The site on the excreted virulence factor EspC, from Pseudonocardiaceae, poses a problem of mixed chemistry. Its helices display aromatic and aliphatic side chains alongside arginines, and a short loop adds an aspartate and exposed backbone. A binder must fit this surface while compensating for the water it strips from polar groups.

Target sequence: MTLYDMDPDGVTNGVNRLRAAGESFDSAWQSRRAALTAGLSGVGEDVISQAFRTRYLPVAERLMARADAIPGTYRNICDDAQCCVDDYLAANVQGTNTVRSLTGADTTQDGENPQ

Starting minibinder, 94 residues: SLSSAIAIHKNQELDKGVIEFSILDPDISEEELKKLKKKKSSLKKYISEYEEIVEEAEKEIKKKGGKGPGAKLSPKAEKKVYKKLDKIFKVLEN

The two are predicted to dock like this:
């Protein structure tokens, strides 16, 4: 049976874990990026260093650019999922208010029964 | 020089890890993931072989009373280093 309801608490919990993973990724990646930049100081000017600078570094920079984009991707996925939760909850509140308005009897409901 | 070869190795070990970060891209396609994993495996192999070549060159220089980090690689050692770097470059370029 397909369920009609979202589990907003479950989705929010998953979003929170994913957001934390993205922040952990970002921190580890920035540290690695800094170490890579610092490590270039030992590369000299001989034939192997020239090959490294002309062939290796441009490709490595493209790989690093891919990693640079990943923290943003994590945030976008998390923001989109949270927006879905927020939209669902807003629609559910509107549905609840509409039912209360239509029945007019919601005050009898609150009395524990007025049953 | 030896110091350059060592610095390049340290940078390559860090760059091998860059692929590890790229694999964690939430939007990565299955095709791209397979490509990066294959690239990672090839790099792991070639960078390890590069390290061995540099270590052999360092031992050779020490035996001859070399001057430490600025010491020049022999022409034979330099050729071995370059050949292995060329393989690493080709993996990354593809």

All structures and binding outcomes here are computed, not measured. Each trial applies substitutions to the incumbent, the best design so far, and is judged against it.

## Trial 1: positions 21 and 24

The binder's substitutions are phenylalanine 21 to arginine and leucine 24 to serine. Phe21 lies against target Phe25, Ala28, Trp29 and Arg32, and Leu24 also meets target Phe25. As a result of the pair, much predicted affinity is lost, and the incumbent stays. No reliable binding arrangement emerges, plausibly because polar groups replace the nonpolar cover of an aromatic patch.

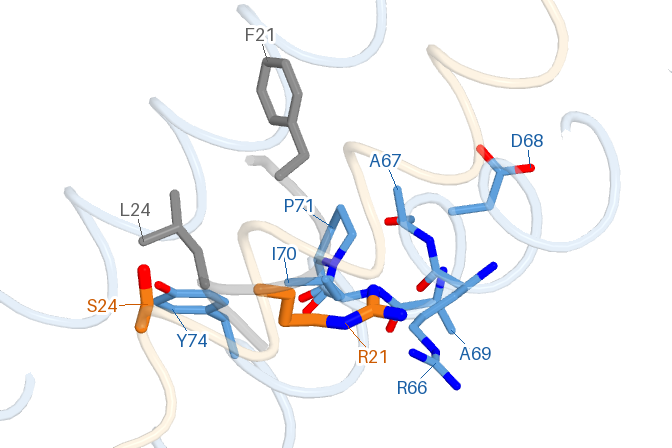
Phenylalanine 21 to arginine and leucine 24 to serine, overlaid on the earlier pose, with old side chains gray, new ones orange, and target residues including Arg66, Ile70 and Tyr74 blue. The close-ups each come from a single predicted structure, whose polar contacts are dashed; the text follows the consensus of the predictions, so the two can differ.

## Trial 2: positions 25 and 92

Binder Asp25 touches target Ile70, and binder Leu92 touches target Tyr56 and Val59. Changing aspartate 25 to leucine and leucine 92 to phenylalanine is predicted to compromise binding severely, so neither is kept. The complex is too uncertain to separate the effects of lost loop charge and added bulk.

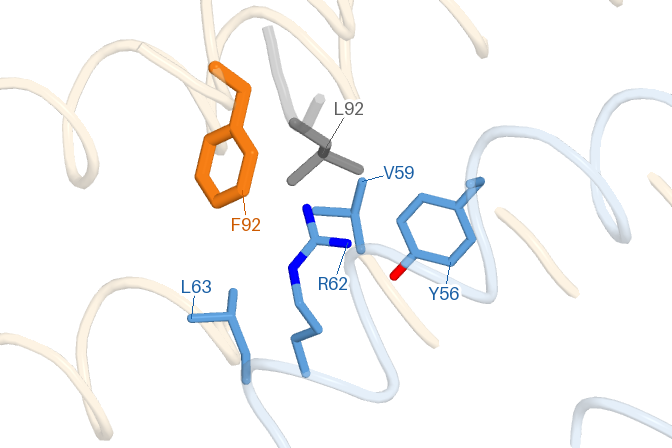
Leucine 92 to phenylalanine, with target Tyr56, Val59, Arg62 and Leu63.

## Trial 3: positions 25 and 85

The binder is changed by aspartate 25 to isoleucine, beside target Ile70, and leucine 85 to phenylalanine, beside target Ile48. Severe predicted impairment follows, and the incumbent stands. There are no dependable contacts to read, though a second setback involving Asp25 suggests that the binder's loop prefers its aspartate.

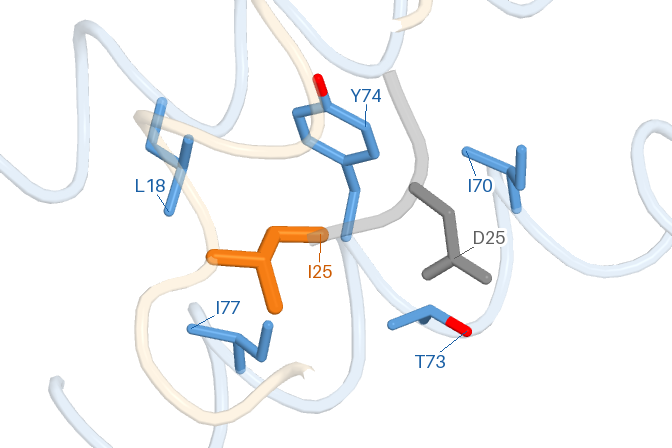
Aspartate 25 to isoleucine, overlaid on the earlier pose, with target Ile70, Thr73, Tyr74 and Ile77.

## Trial 4: positions 32 and 92

Binder Glu32 forms a salt bridge with target Arg66, while binder Leu92 rests on target Tyr56 and Val59. With glutamate 32 to isoleucine and leucine 92 to tyrosine, computed affinity falls sharply, and the pair is dropped. The binder's placement is uncertain. Removing the charge pair, or again putting a ring at position 92, could be responsible.

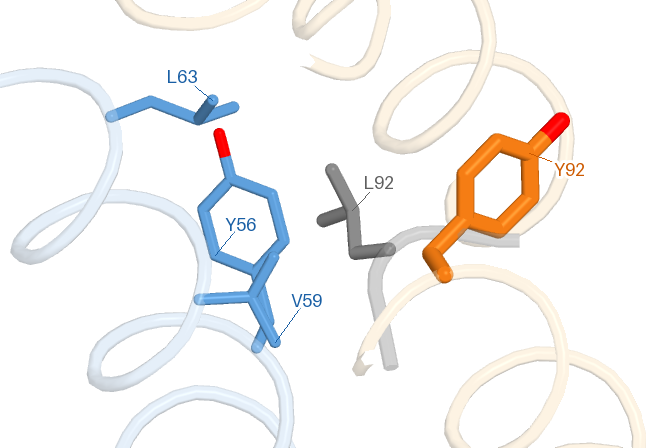
Leucine 92 to tyrosine, with target Tyr56, Val59 and Leu63.

## Trial 5: positions 7 and 11

The binder's first helix receives alanine 7 to proline and asparagine 11 to glutamine. Ala7 sits against target Gly42 and Val43; Asn11 touches target Phe52 and hydrogen-bonds to the target's Leu36 backbone. Binding is expected to be badly compromised, and the incumbent remains. No trustworthy complex appears. Proline, lacking an amide hydrogen, may disrupt the helix, although its effect is not isolated.

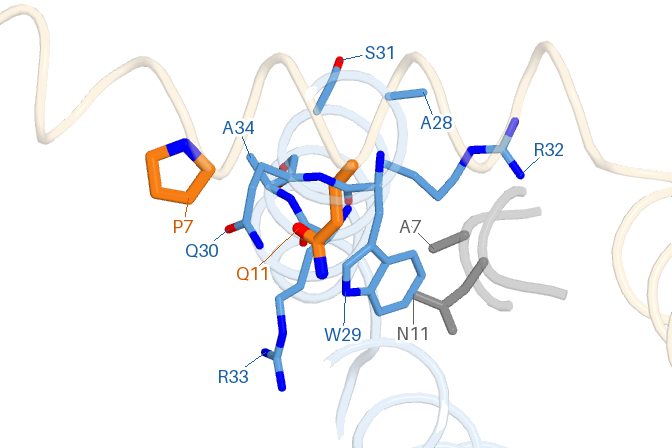
Alanine 7 to proline and asparagine 11 to glutamine, overlaid on the earlier pose, with target Ala28 through Ala34.

## Trial 6: positions 21 and 78

The binder takes phenylalanine 21 to leucine and glutamate 78 to lysine. Phe21 covers the patch around target Trp29, while Glu78 touches target Val47 near the like-charged target Asp46. What follows is a large predicted impairment, and both are discarded. Relieving charge repulsion looks reasonable, but without a credible pose the contacts cannot explain the result.

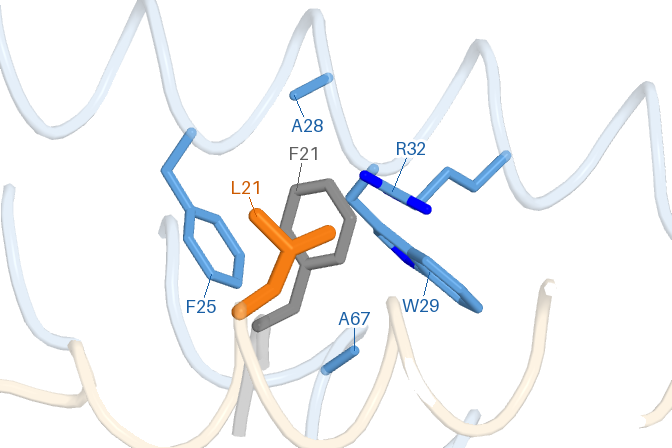
Phenylalanine 21 to leucine, with target Phe25, Ala28, Trp29 and Arg32.

## Trial 7: positions 15 and 27

Binder Asp15 touches and hydrogen-bonds to target Tyr56, and binder Asp27 meets target Thr73. As a result of aspartate 15 to isoleucine and aspartate 27 to glutamate, predicted affinity is gained, and this variant becomes the incumbent.

Ile15 reaches target Tyr56, Ala60 and Leu63, while Glu27 stays on target Thr73. Binder Asn11 shifts its hydrogen bond to the backbone of target Gly39. Burying a carboxylate is costly, so a hydrocarbon probably suits position 15 despite the lost hydrogen bond, though either substitution may contribute.

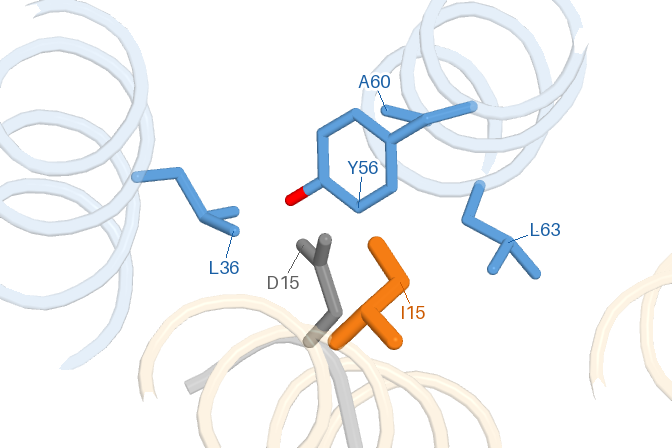
Aspartate 15 to isoleucine, with target Leu36, Tyr56, Ala60 and Leu63.

## Trial 8: positions 14 and 93

Binder Leu14 contacts target Arg32, Ala35 and Leu36, and binder Glu93 pairs with target Arg55. Changing leucine 14 to tryptophan and glutamate 93 to glutamine is expected to compromise binding, so the incumbent holds. Trp14 keeps the same partners, whereas Gln93 loses the salt bridge and only grazes target Val59. Added bulk seemingly fails to repay the lost attraction.

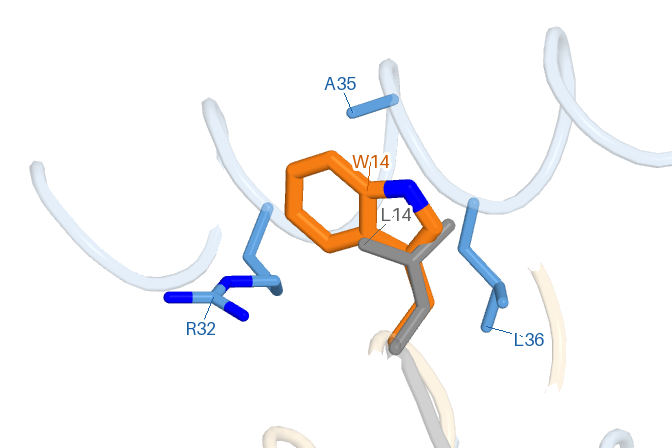
Leucine 14 to tryptophan, with target Arg32, Ala35 and Leu36.

## Trial 9: positions 14 and 25

The binder is changed by leucine 14 to valine and aspartate 25 to valine. Leu14 meets target Arg32, Ala35 and Leu36; Asp25 now bridges to target Arg66 besides touching target Ile70. Heavy predicted impairment follows, and neither is retained. The pose is unresolved, but losing that bridge and shortening side chain 14 are both plausible costs.

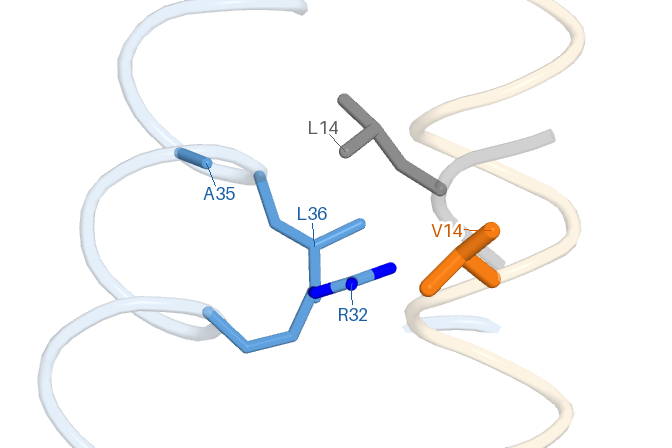
Leucine 14 to valine, overlaid on the earlier pose, with target Arg32, Ala35 and Leu36.

## Trial 10: positions 4 and 50

Binder Ser4 hydrogen-bonds to target Asp46 and Ser49, while binder Tyr50 has no persistent target partner. With serine 4 to lysine and tyrosine 50 to leucine, much modelled affinity is lost, and the incumbent stays. Lys4 lies against target Gly44 without either hydrogen bond, and binder Asn11 releases target Gly39. A small hydroxyl probably fits this loop better, though replacing Tyr50 could also disturb the binder's fold.

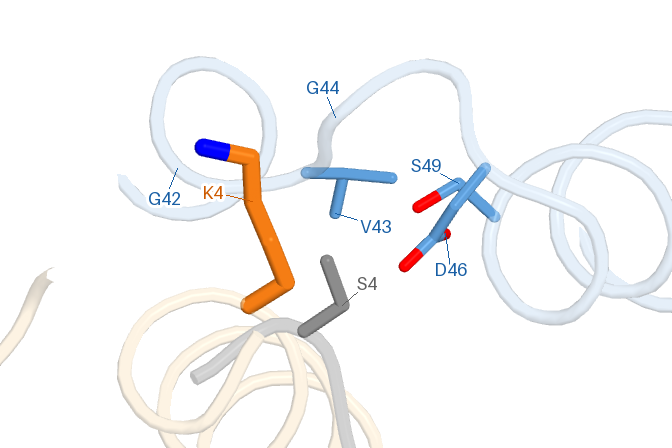
Serine 4 to lysine, with target Gly44, Asp46 and Ser49.

## Trial 11: positions 17 and 78

Binder Gly17 just brushes target Arg32, and binder Glu78 now touches target Ile48. Changing glycine 17 to valine and glutamate 78 to lysine is predicted to weaken binding, so both are set aside. Val17 settles against target Arg32 and Lys78 retains target Ile48, but contacts with target Gly39 and Leu36 are lost elsewhere as others form. The first helix may be shifting unfavorably.

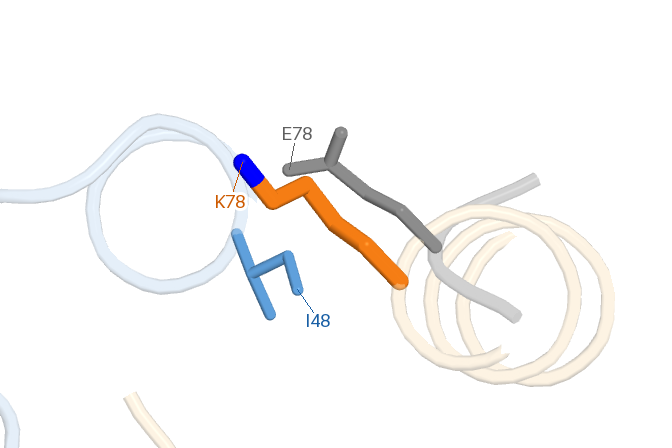
Glutamate 78 to lysine, with target Ile48.

## Trial 12: positions 11 and 21

The binder takes asparagine 11 to glutamine and phenylalanine 21 to isoleucine. Asn11 hydrogen-bonds to the target's Gly39 backbone and touches target Phe52 and Tyr56; Phe21 covers target Phe25, Ala28, Trp29 and Arg32. Predicted enhancement follows, and both enter the incumbent.

Gln11 hydrogen-bonds to the target's Leu36 backbone and Tyr56, and reaches target Leu40. Ile21 keeps its predecessor's partners except target Ala28. Glutamine's extra length may help it span two target helices, though the gain belongs to the pair. This also makes proline the likelier liability in trial 5.

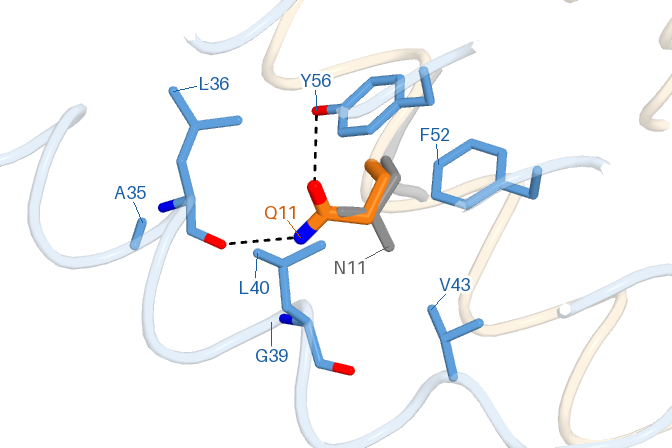
Asparagine 11 to glutamine, with target Leu36, Gly39, Leu40, Phe52 and Tyr56.

## Trial 13: positions 36 and 78

The binder's own Leu36 touches target Arg66, and binder Glu78 touches target Ile48. After leucine 36 to lysine and glutamate 78 to aspartate, predicted affinity is neither appreciably gained nor lost, so the incumbent remains. Asp78 still meets target Ile48. Lys36 brings a like charge near target Arg66, perhaps tolerated because lysine can bend toward water.

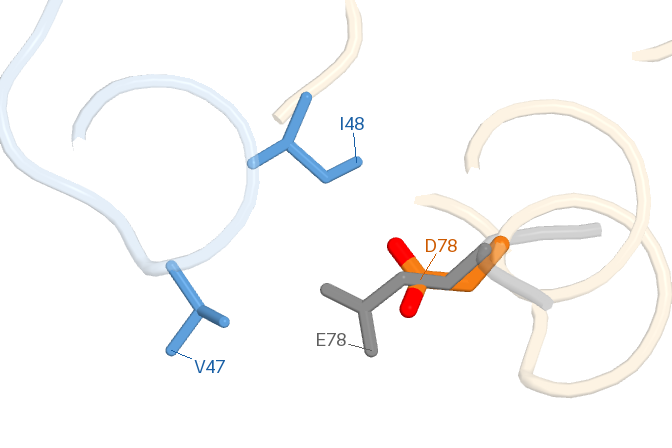
Glutamate 78 to aspartate, with target Val47 and Ile48.

## Trial 14: positions 18 and 24

Binder Val18 contacts target Trp29 and Leu63; binder Leu24 touches target Phe25 and hydrogen-bonds through its backbone to target Tyr74. Changing valine 18 to leucine and leucine 24 to methionine is expected to compromise binding, and neither is kept. Leu18 adds target Leu36 and Met64, but Met24 lacks the hydrogen bond and binder Ile21 leaves target Trp29. Extra bulk may gain local contacts while displacing neighbors.

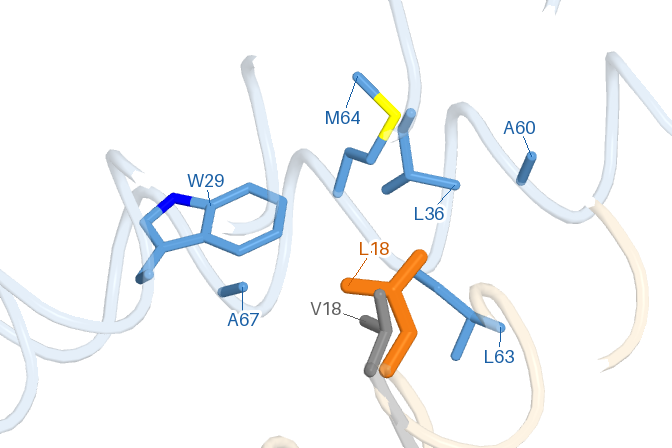
Valine 18 to leucine, with target Trp29, Leu36, Leu63 and Met64.

## Trial 15: positions 32 and 81

The binder is changed by glutamate 32 to phenylalanine and valine 81 to proline. Glu32 pairs with target Arg66, and Val81 rests on target Ile48. What follows is severe predicted impairment, and the incumbent stands. No convincing complex is modelled; a lost salt bridge and a proline within the third helix are both possible causes.

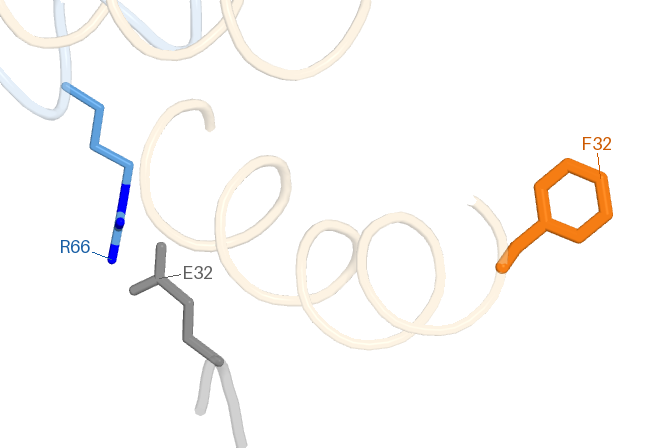
Glutamate 32 to phenylalanine, overlaid on the earlier pose, with target Arg66.

## Trial 16: positions 12 and 22

Binder Gln12 has no lasting target contact, and binder Ser22 only skims target Arg66, Ala67 and Ile70. As a result of glutamine 12 to phenylalanine and serine 22 to isoleucine, predicted affinity is gained, and both are carried forward. Phe12 meets target Phe52, while Ile22 lies against target Leu63, Arg66 and Ala67. Binder Ser1 and Ser4 also gain hydrogen bonds to target Asp46. Together the substitutions probably bury nonpolar surface that was underused.

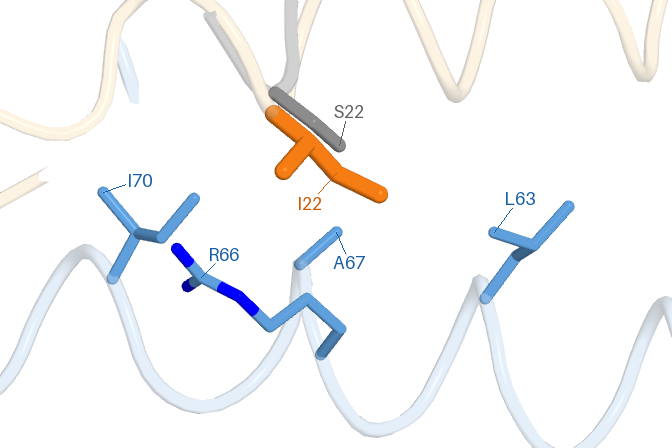
Serine 22 to isoleucine, with target Leu63, Arg66, Ala67 and Ile70.

## What the predictions favor

The best design carries the substitutions of trials 7, 12 and 16. Its interface is modelled with confidence, and its predicted binding is far better than that of the start.

Final sequence: SLSSAIAIHKQFELIKGVIEIIILDPEISEEELKKLKKKKSSLKKYISEYEEIVEEAEKEIKKKGGKGPGAKLSPKAEKKVYKKLDKIFKVLEN

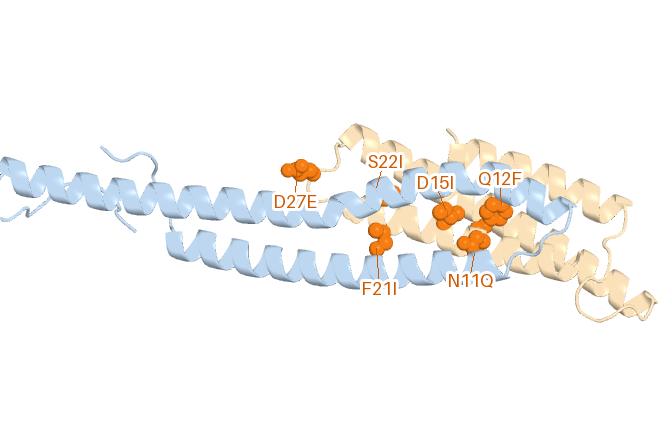
The whole final complex, target pale blue and binder pale orange, with side chains that differ from the start as orange spheres.

Because substitutions come in pairs, preferences at single positions remain inferences. The predictions favor a largely nonpolar face on the binder's first helix: Ile8 and Phe12 on target Phe52, Ile15 and Ile22 around target Leu63, Leu14 on target Leu36, and Val18, Ile21 and Leu24 over the patch formed by target Phe25 and Trp29. On the third helix, Tyr82, Phe89 and Leu92 cover target Ile48, Tyr56 and Val59, respectively.

They also favor specific polar partners: a small hydroxyl at binder position 4 for target Asp46 and Ser49, a long amide at 11 for the target's backbone and Tyr56, carboxylates at 25 and 32 for target Arg66, and carboxylates at 86 and 93 for target Arg55.

They disfavor variants that remove these salt bridges, put proline in a contacting helix, make binder positions 21 and 24 polar, or add bulk at 4, 14, 17, 18 or 92. The favored binder extends its nonpolar contact while keeping its charge pairs intact.